# Recognition of antitoxin HicB by a helical minibinder

The surface of antitoxin HicB (from Microbacteriaceae) that this binder covers is built from strands, nearby loops and one face of a helix. It offers exposed backbone groups for hydrogen bonding, several acidic side chains, and nonpolar patches that include a phenylalanine and a tryptophan. The 73-residue minibinder meets it with two helices and a loop.

Target sequence: MHKLSARAFRDDDGTWTIEIPELTSTSPSGATIVATGSATTFRGVSKAARDLASAWLDVEPAEVEVAVAVDAPDNIVQMIRESDRAEEEGNRARARGAQLRREAVQALREQGYPLEAAASVLGVSFQRVQKLAG

Starting binder: SRRERSIRQHRLYLEVSKANIENPPMKAVRILRLFVKNVPKSAREADPELKELYDEIKKFLEEFEKIQKAQSQ

Predicted structure:
Amino acid sequence: MHKLSARAFRDDDGTWTIEIPELTSTSPSGATIVATGSATTFRGVSKAARDLASAWLDVEPAEVEVAVAVDAPDNIVQMIRESDRAEEEGNRARARGAQLRREAVQALREQGYPLEAAASVLGVSFQRVQKLAG
Amino acid sequence: SRRERSIRQHRLYLEVSKANIENPPMKAVRILRLFVKNVPKSAREADPELKELYDEIKKFLEEFEKIQKAQSQ
């Protein structure tokens, strides 16, 4: 069983280009040849990828398993990456804030403030300061 | 673009196959057959470079099939 990964890219006319980067060879002129195919519709991409791999390896289609990933345009990929980075930064900021509030409650307790007074200082409910002291 | 890369890649397959038409790398020939099977008429009509490549590949495959048939006799 051959297990391969393919990338599918939508062309402007609605057809699809398929590449299997794991399947390469070198031309006599030294250029890199990559297994490349096409499909007319998105629904046909999986079969086209399997046919491409089968043809390259000279095996029956049943002998190959091709996982297809749909490529996005570079600007969309970068938007997604920035979105992920922004979410991670937000999560870290929330974690830092939560830690600082826990430290503030602990410091107030060490100075003799009862939890009710600490809640007033932090502007939160008594229940919330209990969780922070926890 | 990916279309332009695909065209360039299939030109390389064609180049490699034509270099020894009597015994070409069969993976390249099989890929060229898939290309001809899968490229729709509407795409060829819209893109002169794709049309030219398609015609060149078809011509090569027809000549290769003749040679194969002659060698099998």

Nothing here is measured; every structure and every effect is predicted. Each mutant is made from the incumbent, the best design so far, and compared with it.

## V39I

Binder Val39 lies in a loop and makes no lasting contact with HicB. I'd call V39I a winner for predicted binding, by a wide margin, and it is carried forward. Ile39 only grazes target Ser38, but the neighboring binder Asn38 gains a backbone hydrogen bond to target Thr40. The larger side chain may settle the loop, since its own contact hardly explains the gain.

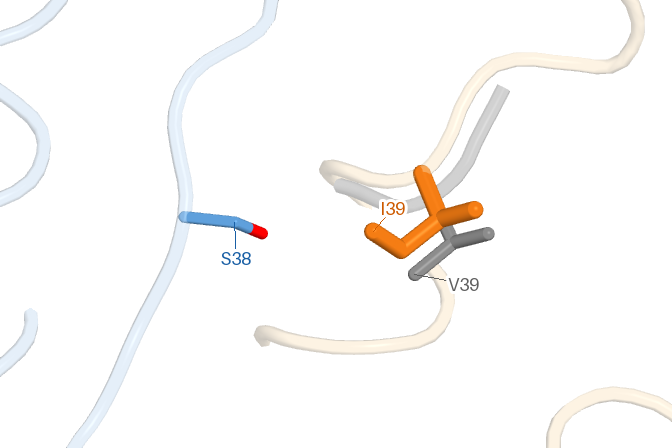
V39I beside target Ser38, with the old side chain gray, the new one orange and the target blue. Here and below, any dashes link polar atoms that lie close in one sampled model; only those that persist from model to model count as bonds in the text.

## R5V

Arg5, in binder helix 1, forms a salt bridge with target Glu19. After R5V, the binder is predicted to bind more loosely, so Arg5 stays. Valine scarcely reaches Glu19, and the lost charge pair probably accounts for the decline.

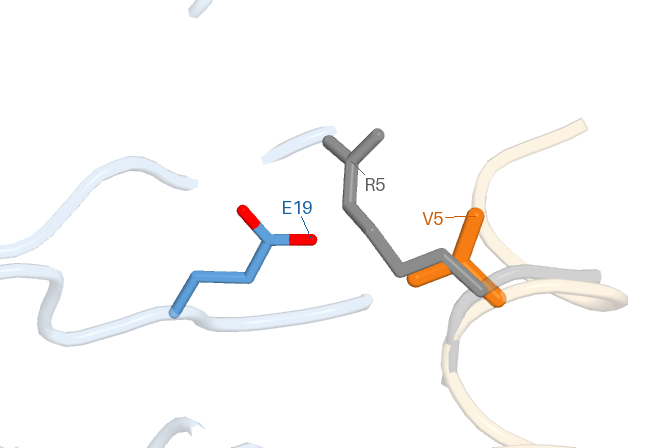
R5V beside target Glu19.

## R2I

Arg2, in binder helix 1, rests on target Phe9 and Thr17 and pairs with Asp71, while lying near the target's positive Arg7. Judged against the incumbent, the R2I mutant's predicted hold is firmer, and the substitution is kept. Ile2 still covers Phe9 and Thr17. Nonpolar packing without charge repulsion apparently outweighs the lost salt bridge.

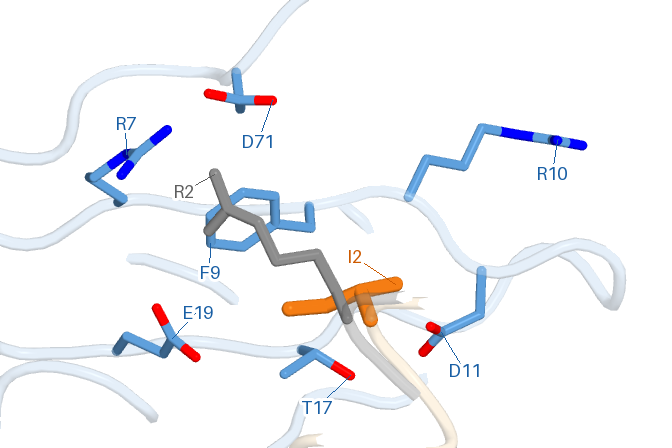
R2I among target Arg7, Phe9, Thr17 and Asp71.

## R30V

Arg30, in binder helix 2, lies against target Ala55, hydrogen-bonds to its backbone and forms a salt bridge with Asp58. R30V severely compromises predicted affinity and is dropped. The mutant cannot be placed reliably on HicB, so its contacts are unknown, though a valine side chain could supply neither polar interaction.

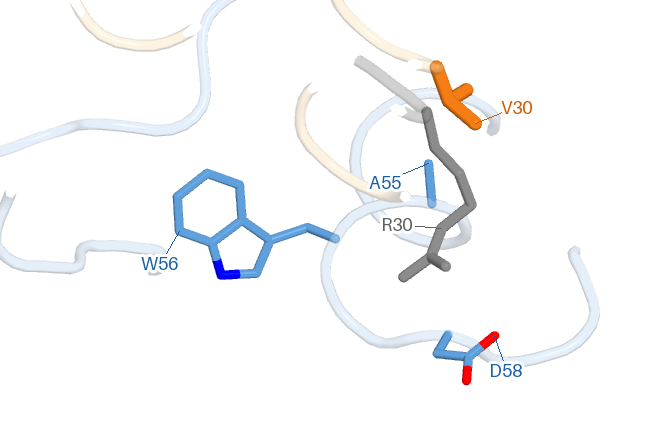
R30V near target Ala55, Trp56 and Asp58.

## R30A

R30A trims the same binder arginine, which engages target Ala55 and Asp58, to a methyl group. I'd call it a loser for predicted binding, and the incumbent stands. Ala30 still touches Ala55, which suggests that the missing hydrogen bond and salt bridge are what make arginine valuable.

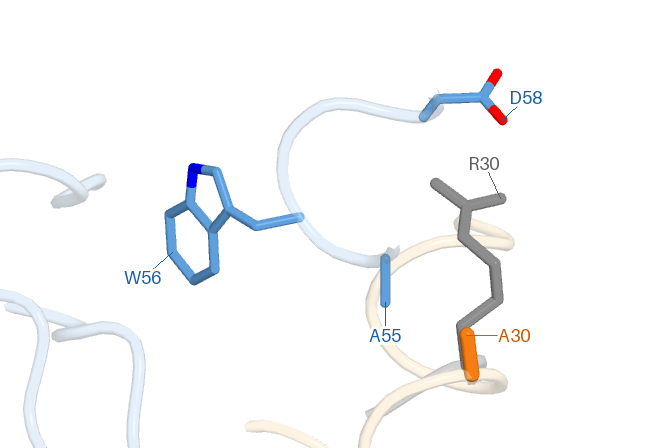
R30A near target Ala55, Trp56 and Asp58.

## A28Y

Ala28, in binder helix 2, has no regular partner on the target. After A28Y, the binder is expected to bind much more tightly, and this mutant becomes the incumbent. Tyr28 lies against target Ile33 and Trp56 and hydrogen-bonds to Ser25. Its ring appears to fill unused nonpolar space while its hydroxyl finds a polar partner, more than repaying a lost contact between binder Val16 and target Pro28.

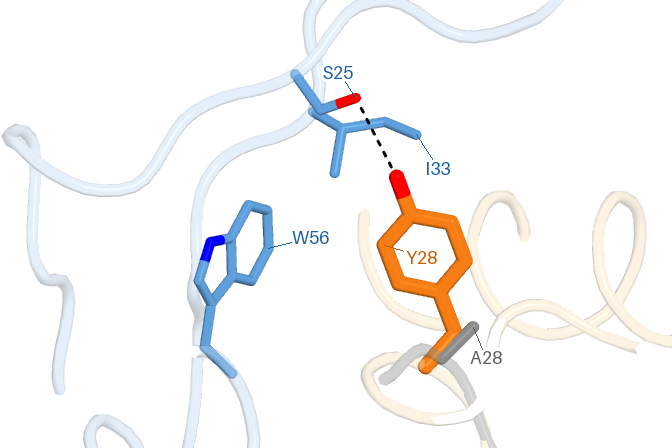
A28Y with target Ser25, Ile33 and Trp56.

## K37R

Lys37, in binder helix 2, sits near another positive charge, target Lys47. Beside the incumbent, the K37R mutant's modelled hold is neither firmer nor looser, so lysine remains. Arg37 finds no stable partner, although binder Pro40 gains contact with target Thr40. Exchanging one cation for another seems to matter little here.

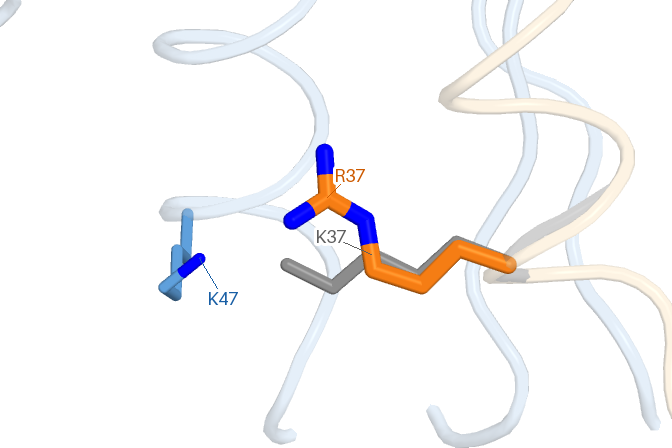
K37R beside target Lys47.

## Y13W

Tyr13, in binder helix 1, leans on target Ile33 and hydrogen-bonds to the backbone of Val34 and Thr36. Y13W sharply reduces computed affinity and is discarded. Trp13 touches target Ile33 and Trp56, but the backbone bonds vanish, as do those from binder Gln9 to target Thr32 and Val34. The bulkier ring lacks a hydroxyl and probably also disturbs its neighbor's fit along the strand.

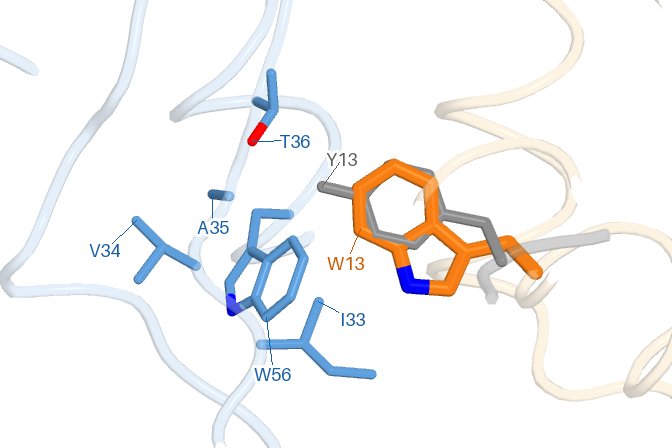
Y13W with target Ile33, Val34, Thr36 and Trp56.

## I31W

Ile31, in binder helix 2, nestles against Leu52 and Trp56 of the target helix. I'd call I31W a heavy loser for predicted binding, and it is set aside. No dependable bound arrangement emerges. An indole may be too large for this space, but there are no contacts to confirm that.

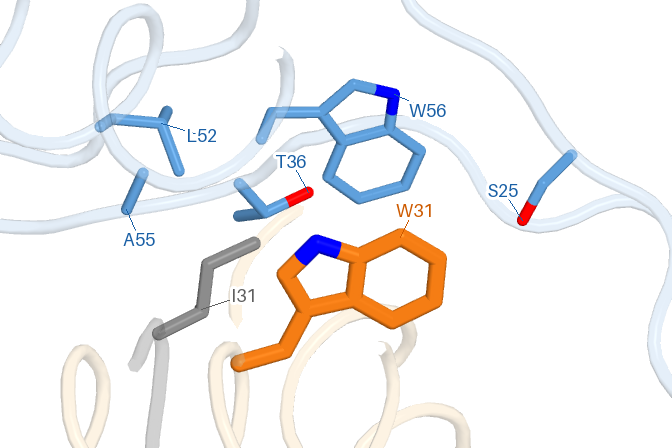
I31W near target Leu52, Ala55 and Trp56.

## I31M

I31M exchanges the binder's branched side chain on target Leu52 and Trp56 for a flexible one. After this substitution the binder is predicted to bind more loosely, so Ile31 stays. Met31 keeps both partners and adds Ala55, yet binder Asn38 loses its hydrogen bonds to target Ser38 and Thr40. Together with the tryptophan mutant, this suggests that the site selects for shape as well as nonpolar character.

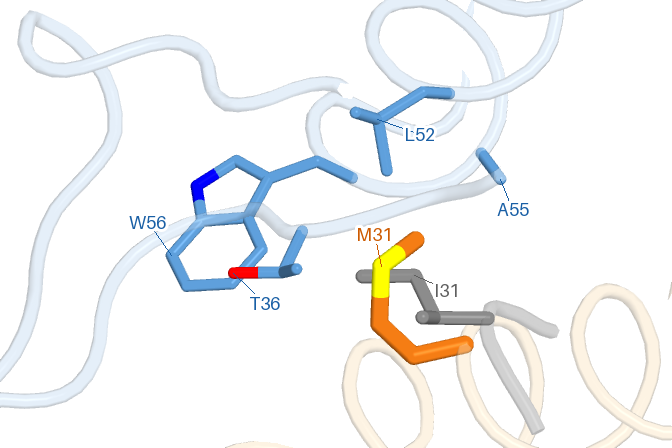
I31M near target Leu52, Ala55 and Trp56.

## H10F

His10, in binder helix 1, contacts target Thr36 and hydrogen-bonds to its backbone. Judged against the incumbent, the H10F mutant's predicted hold is looser, and histidine is retained. Phe10 still meets Thr36, but its ring cannot make the hydrogen bond, a plausible cause of the decline. Binder Asn38 also loses its bonds to the target.

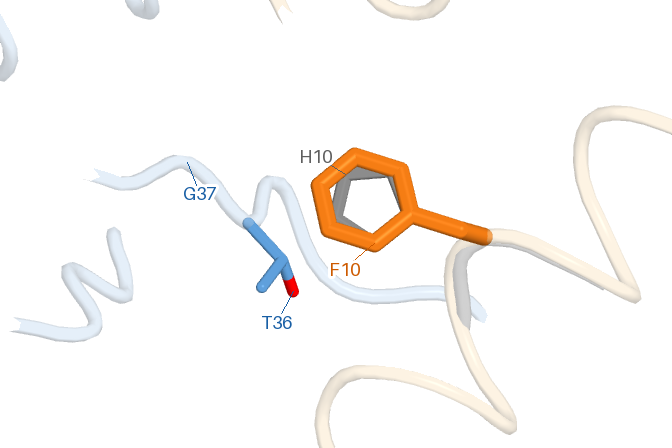
H10F beside target Thr36 and Gly37.

## Q9P

Gln9, in binder helix 1, hydrogen-bonds to the backbone of target Thr32 and Val34 and lies along Ile33, Val34 and Thr36. Q9P greatly compromises expected affinity and is rejected. Pro9 keeps only the Thr36 contact, and binder residues 2, 3 and 5 alter their contacts. Proline removes the side-chain amide and probably distorts the helix too.

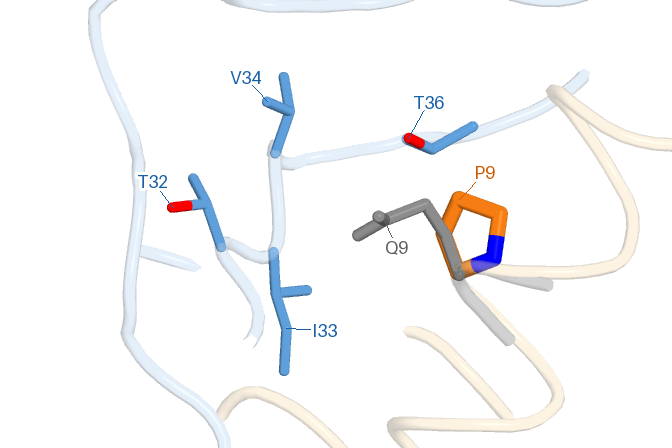
Q9P along target Thr32, Ile33, Val34 and Thr36.

## R3Y

Arg3, in binder helix 1, forms salt bridges with target Asp11 and Asp13 and a hydrogen bond with Thr15. I'd call R3Y a loser for modelled binding, so arginine stays. Tyr3 touches Asp11 and hydrogen-bonds to Asp13 and Thr15, but a neutral side chain seems a poor replacement for a cation at this acidic patch.

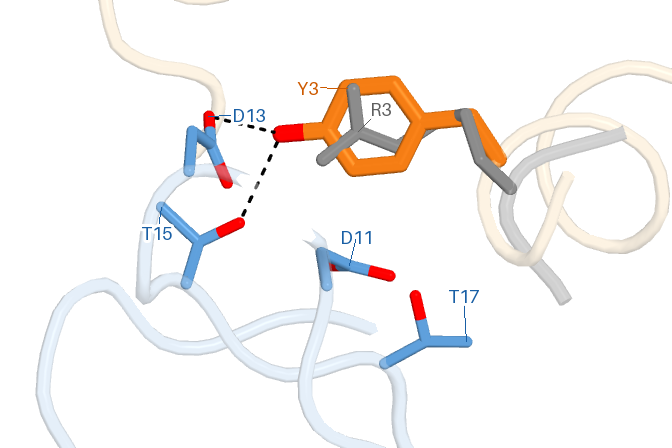
R3Y among target Asp11, Asp13, Thr15 and Thr17.

## L34V

Leu34, in binder helix 2, rests against target Asp51. After L34V, the binder is expected to bind far more loosely, and the incumbent is unchanged. Val34 makes no sustained contact, and binder Asn38 loses its hydrogen bonds to target Ser38 and Thr40. Valine is presumably too short to span the gap, and its weaker preference for helices may add to the cost.

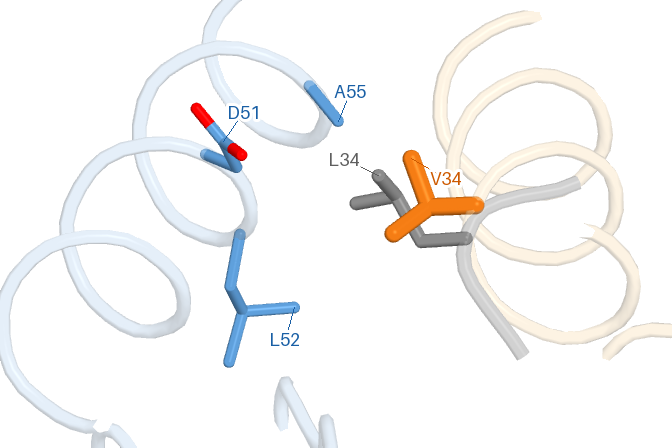
L34V near target Asp51, Leu52 and Ala55.

## I2V

The incumbent's Ile2, in helix 1, covers target Phe9 and Thr17. By comparison, the I2V mutant's predicted hold is about equally firm, and isoleucine is kept. Val2 reaches the same residues, so either branched, uncharged side chain appears sufficient.

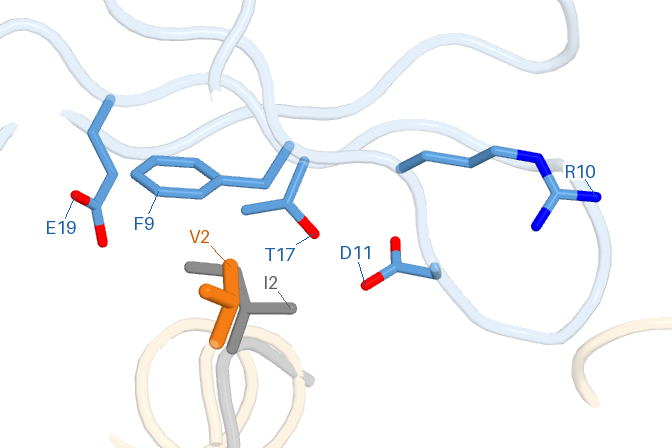
I2V beside target Phe9 and Thr17.

## R30Y

R30Y puts an aromatic ring in place of the binder arginine that bonds to target Ala55 and Asp58. The substitution compromises predicted affinity and is not adopted. Tyr30 lies on target Asp51 and Ala55 without arginine's polar interactions, and binder Arg3, His10 and Tyr28 lose hydrogen bonds. As with valine and alanine, the likely deficit is a long, positive side chain able to reach Asp58.

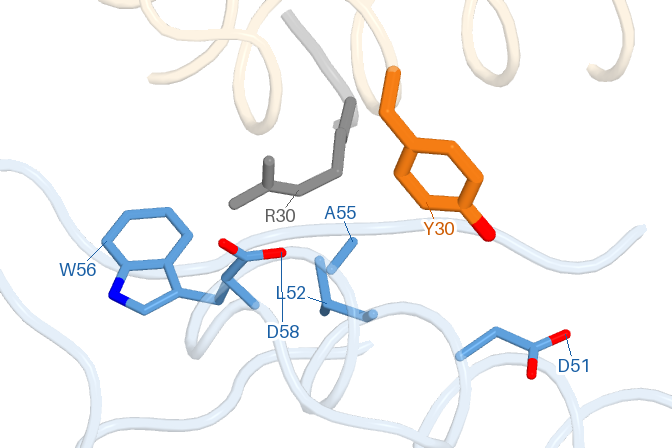
R30Y near target Asp51, Ala55 and Asp58.

## V39I, R2I and A28Y together

The best design of the series carries V39I, R2I and A28Y, and its predicted binding is far better than that of the start.

Final binder: SIRERSIRQHRLYLEVSKANIENPPMKYVRILRLFVKNIPKSAREADPELKELYDEIKKFLEEFEKIQKAQSQ

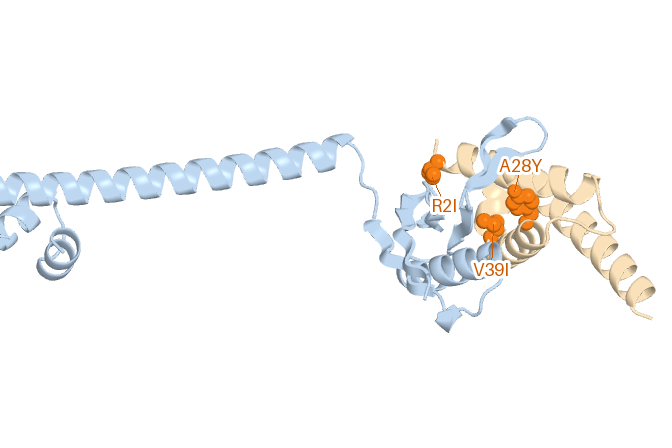
The final complex, with HicB pale blue, the binder pale orange, and binder Ile2, Tyr28 and Ile39 as orange spheres.

## What HicB wants from a binder

Along the target strand from Thr32 to Thr36, the predictions favor side chains that hydrogen-bond to exposed backbone, as binder Gln9, His10 and Tyr13 do. Opposite the target's acids they favor arginine: binder position 3 for Asp11 and Asp13, position 5 for Glu19, and position 30 for Asp58. Binder position 2 lies near target Arg7 and Phe9 and does better with isoleucine or valine.

Around the target helix, the predictions favor closely fitted packing. Binder Tyr28 spans target Ile33 and Trp56 while bonding to Ser25, binder Ile31 suits target Leu52 and Trp56, and binder Leu34 has the length to reach target Asp51. In the binder's loop, isoleucine is preferred to valine at position 39, perhaps because it helps position Asn38.

The predictions argue against trading backbone hydrogen bonds for nonpolar bulk, removing the charge at binder positions 3, 5 or 30, placing proline at 9, enlarging or reshaping 31, and shortening 34.